The target is a carrier domain-containing protein from Holophagaceae, possibly just one domain of it.

Target sequence: MPPKTQDEILQWVRAALKTNFQLDPRSVHLDSNLFTDLGLDSIDEVELAQHMQEFTGRRLAPDDFRVLCTVEDVVLSVQKMLEA

Starting nanobody, numbered sequentially like the target: QVQLQESGGGLVQAGGSLRLSCAASGNISNINDMGWYRQAPGKEREFVASIDSGGITRYADSVKGRFTISRDNAKNTVYLQMNSLKPEDTAVYYCAVIGWDESNGDLLTVYWGQGTQVTVSS

This is the structural model for those sequences.
């Protein structure tokens, strides 16, 4: 399978945030902070990480979880997981 | 296989202070975030504070400037110093620990404490 583009991954992120956290996809941008802008606490971020693992079929390493601050961080992490 | 030992709750007058602690032990190989949530009667559980393994803290707006979270990584213990307590801080406080559970396929897992009651009288 060819690798997904960052735009395709962003579309997935927006859908996941809408479905699981009831967030409006039009309010979700690459620079959106998961906590301060989107209201996701650490428990919500674990849930998001579980969806990332389901989507990619890969494990999210603890160090990669620790750096998730913005939507862009999520996109880049998903891209890294898909390329592994 | 993960045990959380909470302590430090109780009854205190408004303006007073309490210090909560929560020690994590058992089958956790990596602990990422440690934090506190609270639930008042008739309300949903709400975020209070968290601290990651590098010491970065987050606070709910309602507690900023009054509560301080800290951790001792060698003991896998998180602390919540609660100053200038108000009656609206009355709740059961739950420790939450996010860790990597090697015994369960190396998945990120959330562990919850049993809760400790904090009651602030006016």
């Amino acid at each position: 399978m060819p690798p997904k583009t960052q735009d395709e991954i962003l579309q997935w992120v927006r859908a996941a945030l809408k479905t699981n956290f009831q967030l409006d996809p039009r309010s979700v941008h690459l620079d959106s902070n998961l906590f301060t802008d989107l209201g996701l606490d650490s428990i919500d971020e674990v849930e998001l990480a579980q969806h990332m693992q389901e989507f990619t079929g890969r494990r999210l390493a603890p160090d990669d979880f620790r750096v998730l601050c913005t939507v862009e961080d999520v996109v880049l992490s998903v891209q890294k997981m898909l390329e592994a | 296989q993960v045990q959380l030992q909470e302590s430090g709750g109780g009854l205190v007058q408004a303006g007073g202070s309490l210090r909560l602690s929560c020690a994590a032990s058992g089958n956790i190989s990596n602990i990422n975030d440690m934090g506190w949530y609270r639930q008042a009667p008739g309300k949903e559980r709400e975020f209070v504070a968290s601290i990651d393994s590098g010491g970065i803290t987050r606070y709910a707006d309602s507690v900023k400037g009054r509560f301080t979270i800290s951790r001792d990584n060698a003991k896998n213990t998180v602390y919540l110093q609660m100053n200038s307590l108000k009656p609206e801080d009355t709740a059961v406080y739950y420790c939450a620990v996010i860790g990597w559970d090697e015994s369960n396929g190396d998945l990120l897992t959330v562990y919850w404490g049993q809760g400790t009651q904090v009651t602030v009288s006016s």

All structures and effects described here were computed, and none comes from a binding measurement.

The first design combined the binder mutations S53A, G105N, L107G and V110A, and the modelled interface was essentially unchanged. A53 gave up a hydrogen bond to target R66, and A110 only grazed target I43 and V46, against which valine had packed. Positions 105 and 107 made little contact before or after. These losses were either minor or offset, and the starting design remained the reference.

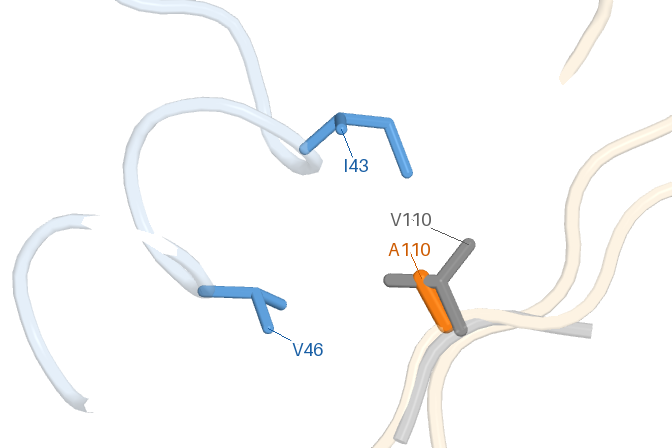
V110A beside target I43 and V46, with the old side chain gray, the new one orange and target residues blue. Dashes in these pictures mark polar contacts in a single prediction; a bond that most other predictions lack is treated as absent in the text.

W100L and L107F, both in CDR3, left predicted stability about the same. Leucine lost the tryptophan's contact with target P62, while F107 settled against target R59 and P62. One aromatic ring may have compensated for the other. Neither mutation was kept.

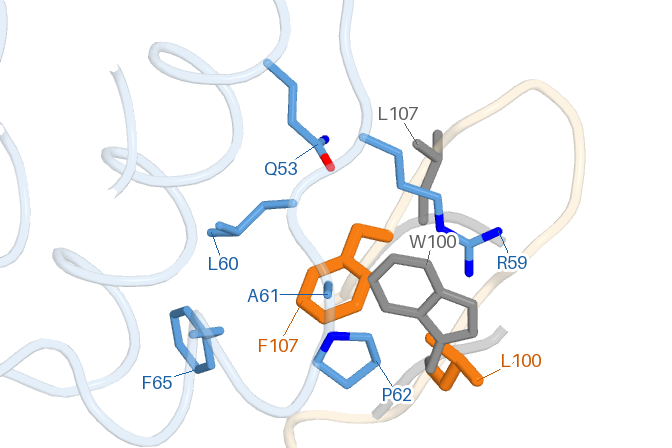
W100L and L107F near target R59, P62 and F65.

I98N with V110R was predicted to destabilize the complex. Both original CDR3 residues had rested on target I43 and V46, with I98 also reaching S42. The variant could not be placed reliably, so its contacts are unknown, but polar and charged groups plausibly suit this hydrophobic patch poorly.

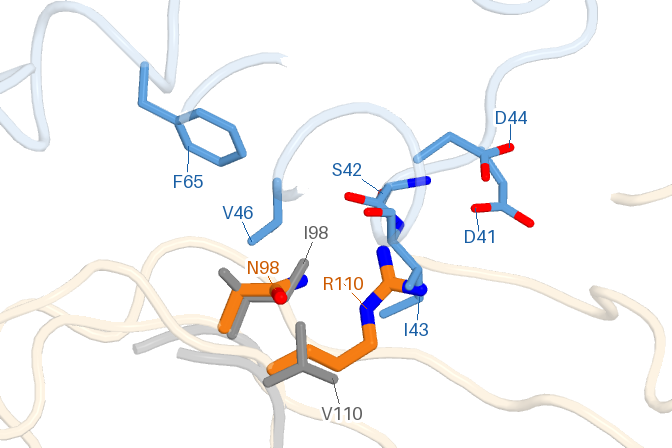
I98N and V110R, overlaid on the earlier pose, near target S42, I43 and V46.

With S50K, R58H, G105F and D106W, the modelled interface deteriorated sharply, and no dependable pose emerged. Binder R58 in CDR2 had lain against target F35 and formed a salt bridge with E45, which a shorter, mostly neutral histidine would struggle to maintain. The other mutations added bulk near target S42 and R59, so the cause remained open.

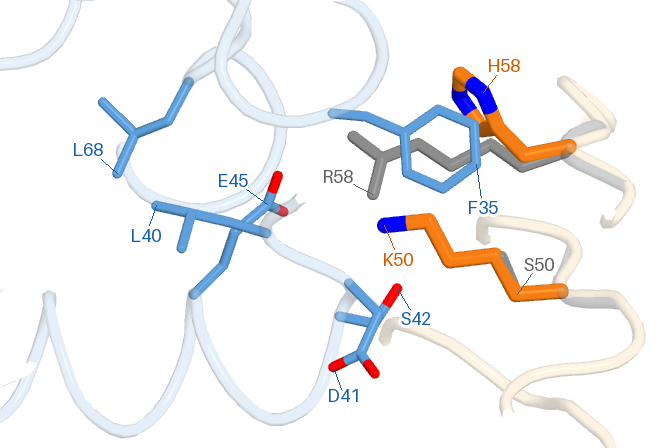
R58H and S50K, overlaid on the earlier pose, near target F35, S42 and E45.

The pair D52I and L107G was predicted to stabilize the complex and became the reference. Position 52 in CDR2 had no persistent target contact either way, and position 107 traded a glancing contact with target Q53 for one with R59. Binder R58 gained a hydrogen bond to target S42, but that bond had also appeared with W100L and L107F to no net benefit. The contacts do not readily explain the gain.

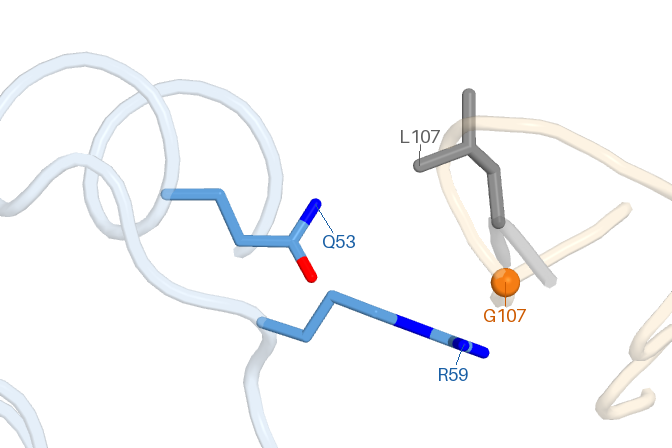
L107G near target Q53 and R59.

Next came N32D, S50P, D106S and V110P, which were predicted to destabilize the complex severely. Binder N32 in CDR1 had touched target F65 and R66 and hydrogen-bonded to the latter, while V110 had covered target I43 and V46. No trustworthy pose was found. Proline restricts the backbone and lacks an amide hydrogen, so the prolines may have distorted the nanobody's strands.

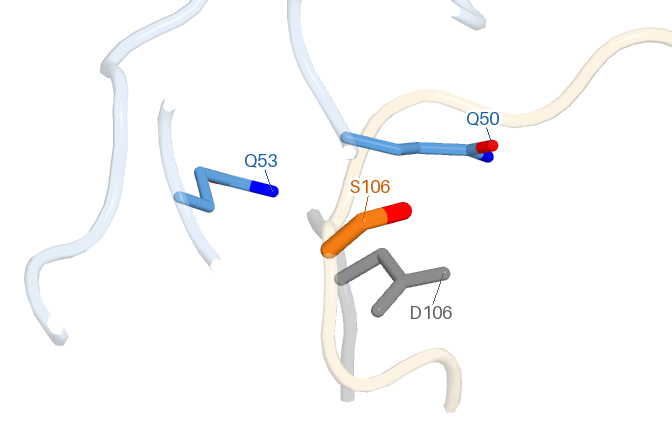
D106S near target Q50 and Q53.

The modelled interface deteriorated greatly under W100E and L108I, leaving the binding pose uncertain. W100 had spread over target R59, L60 and P62, and L108 had leaned on F65. Since position 100 had accepted leucine alongside F107, the trouble may have been a charge on this largely nonpolar surface, the altered branching at 108, or both.

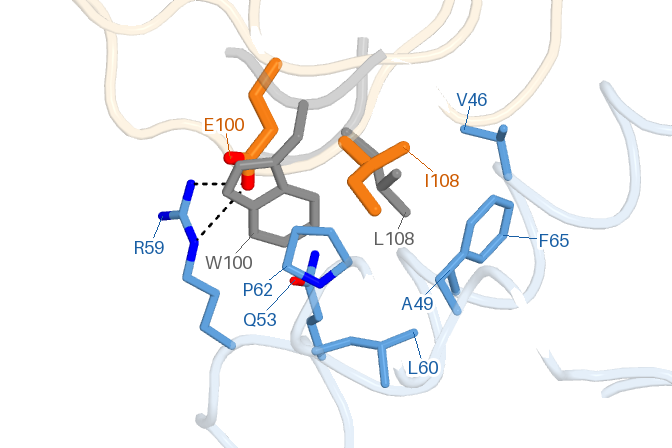
W100E and L108I near target R59, L60, P62 and F65.

A design carrying N30S, D33N, W100F and E102P was predicted to destabilize the complex. In CDR1, S30 only brushed target R66, and N33 preserved the hydrogen bond to S42. In CDR3, F100 contacted target P62 and F65 but no longer R59 or L60, and P102 lost the glutamate's salt bridge to R59. Letting go of R59 may have outweighed new hydrogen bonds from binder Y37 and S50.

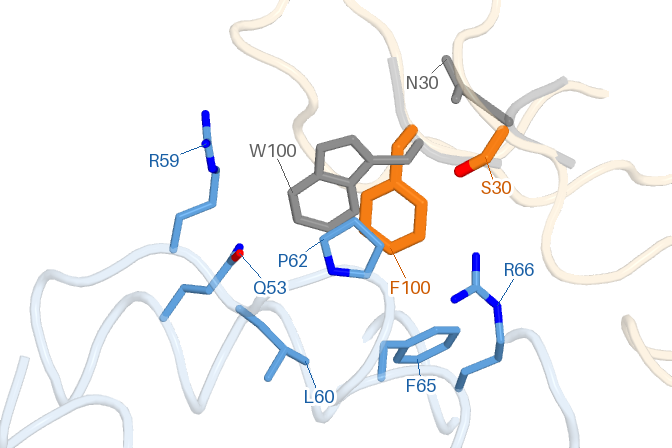
W100F and N30S near target R59, P62, F65 and R66.

N32P together with R58M made the modelled interface deteriorate badly, with no reliable pose to inspect. Methionine could not reproduce binder R58's salt bridge to target E45, and proline could not offer N32's side-chain hydrogen bonding to target R66. Proline might also have reshaped CDR1.

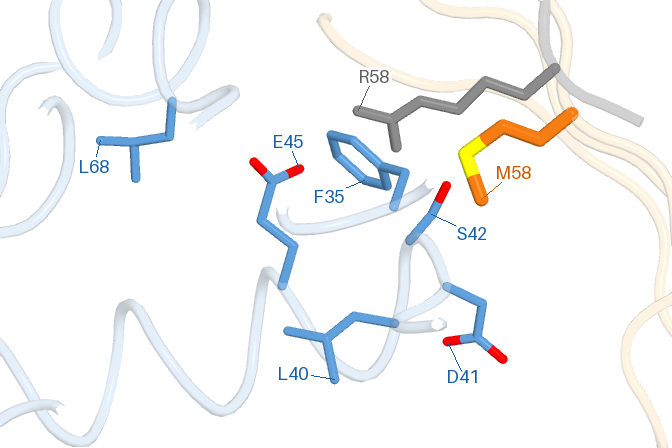
R58M near target F35, S42 and E45.

With N32I and D106W, the modelled interface improved, and this design became the reference. I32 still packed against target F65 and R66, though without the hydrogen bond. Where D106 had only skimmed the surface, tryptophan lay across target Q53, E54, G57, R58 and R59. Binder E102, N104 and G105 also gained backbone hydrogen bonds to target R59, suggesting that the broad ring helped seat CDR3. D106W had earlier been part of a much poorer design, so any benefit apparently depended on the accompanying mutations.

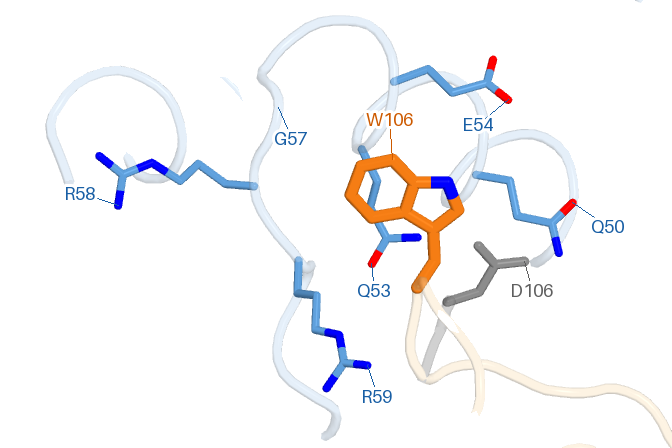
D106W near target Q53, E54, G57, R58 and R59.

D33Y and E102Q were predicted to destabilize the complex strongly. Tyrosine pressed against target S42 without the aspartate's hydrogen bond, and Q102 lost both the salt bridge and the backbone hydrogen bond to target R59. Binder N104 and W106 also lost their hold on R59, as though the missing charge had loosened the loop, although Y33 could have contributed.

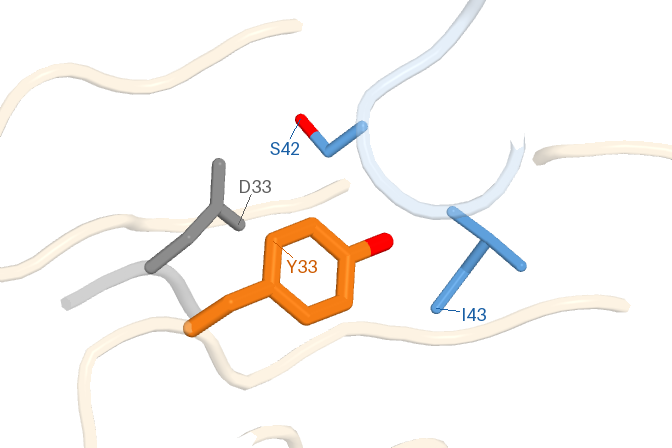
D33Y near target S42 and I43.

For D33R, S53D, G107P and L108F, the modelled interface deteriorated markedly. The new contacts looked attractive: R33 formed a salt bridge with target E45, D53 paired with R66, P107 met R59, and F108 extended from F65 to A49, L60 and P62. However, binder positions 33 and 58 lost their hydrogen bonds to target S42, W100 left L60, and E102 lost its backbone bond to R59. The displaced interactions may have mattered more than the added ones.

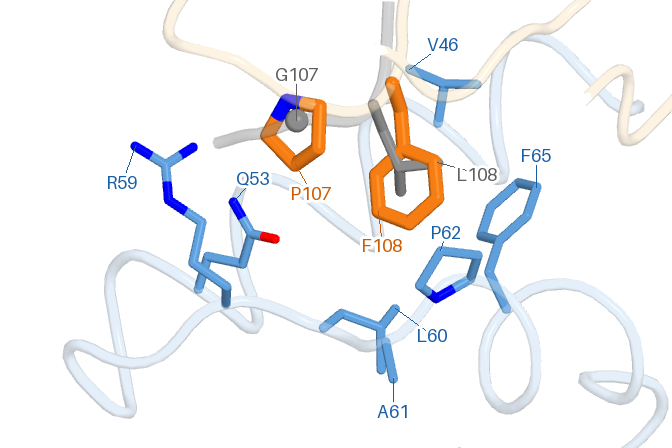
L108F and G107P near target R59, L60, P62 and F65.

Combining I98V with the reversal W106D was predicted to destabilize the complex. The shorter V98 retained target V46 but lost S42 and I43. D106 made a backbone hydrogen bond to target Q53 in place of the tryptophan's extensive packing, and E102 again lost its backbone bond to R59. This supported a role for W106 without isolating it.

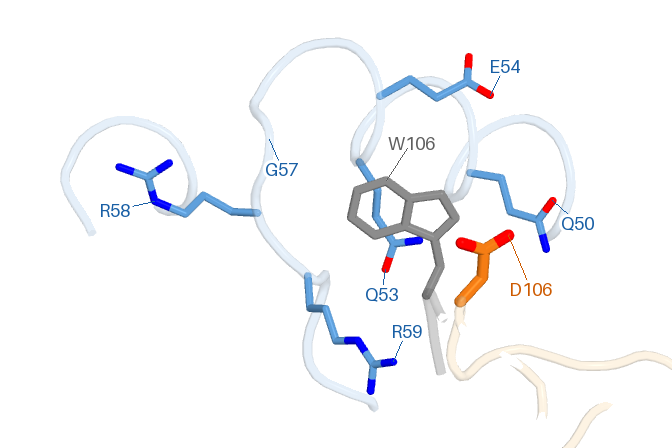
W106D near target Q53, E54 and R59.

The modelled interface improved with N30Q, D33E, R58K and A96L, which were carried into a new reference. Q30 exchanged a hydrogen bond to target R66 for packing on P62. E33 kept the bond to target S42, despite sitting near the like-charged E45, and K58 preserved both the F35 contact and the E45 salt bridge. L96 packed against target I43, which alanine had scarcely reached, while I98 lost that contact. Framework Y37 gained hydrogen bonds to target D41 and the I43 backbone. A snugger fit around I43 is a plausible explanation, though no single mutation can be credited.

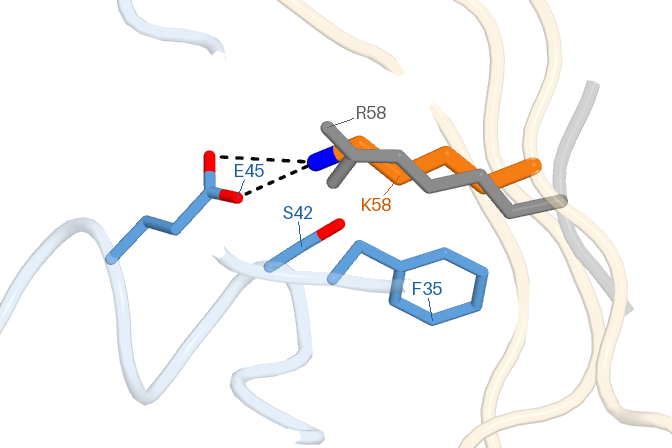
R58K near target F35, S42 and E45.

G54I and G105S had no appreciable effect on predicted stability and were not adopted. Position 54 in CDR2 stayed at the fringe of target R66. S105 kept glycine's hydrogen bond to target R59, as might be expected for a backbone interaction.

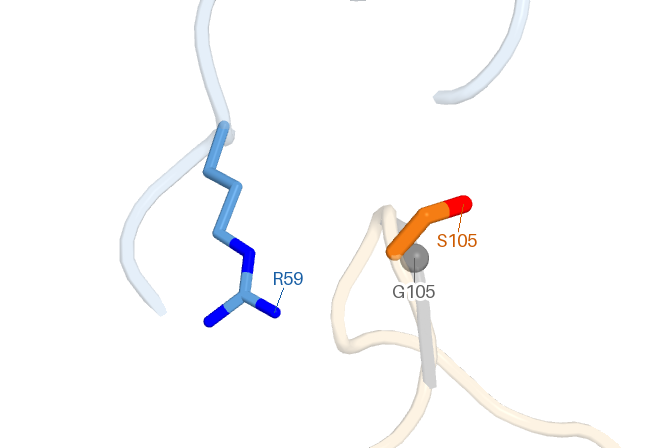
G105S beside target R59.

E33K, G54W, N104S and L108H were predicted to destabilize the complex substantially, and the pose could not be established. They reversed the charge beside target S42, added bulk near R66, altered a residue bonded to R59 and put a polar ring where leucine had met F65. Any of these could have been responsible.

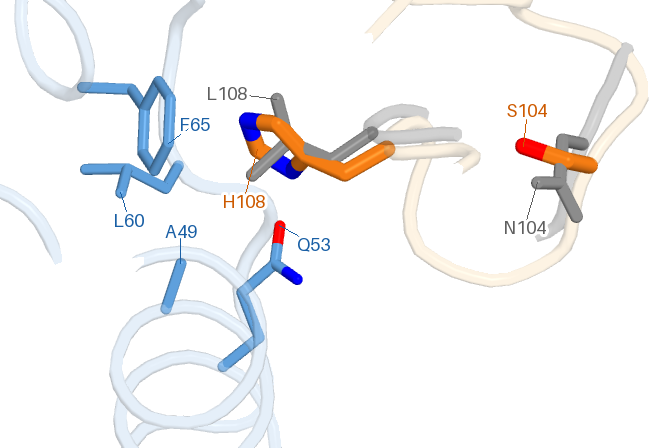
L108H and N104S near target Q53, L60 and F65.

The best design overall carried N30Q, N32I, D33E, D52I, R58K, A96L, D106W and L107G. Its modelled interface was far better than the starting one and was predicted with confidence.

Final sequence: QVQLQESGGGLVQAGGSLRLSCAASGNISQIIEMGWYRQAPGKEREFVASIISGGITKYADSVKGRFTISRDNAKNTVYLQMNSLKPEDTAVYYCLVIGWDESNGWGLTVYWGQGTQVTVSS

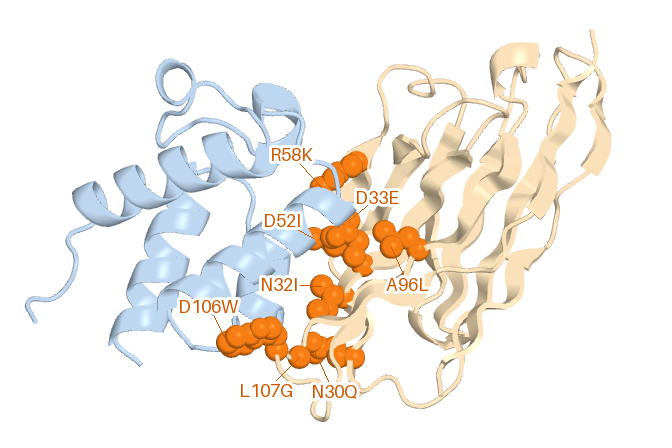
The final complex, with the target pale blue, the binder pale orange and side chains that differ from the start as orange spheres.

The predictions favor hydrophobic cover for target I43 and V46, supplied by binder L96, I98, V110 and framework W112. Next to this patch, framework Y37 and F47 met target D41, although neither was varied. Target S42 was well served by a hydrogen-bonding aspartate or glutamate at binder position 33, and target F35 and E45 by a long, positively charged arginine or lysine at 58.

Around target R59, the predictions favor a glutamate at binder position 102, backbone hydrogen bonds from CDR3, and tryptophans at 100 and 106. Target P62 and F65 suited nonpolar partners, namely binder I32, W100 and L108.

Designs fared worse in the models when they put polar or charged residues at binder positions 98 and 110 together, removed the charge at 58 or 102, placed tyrosine or a basic residue at 33, replaced L108, or introduced prolines. Because every design changed several residues at once, these are patterns to avoid, and the cost of each mutation alone remains unknown.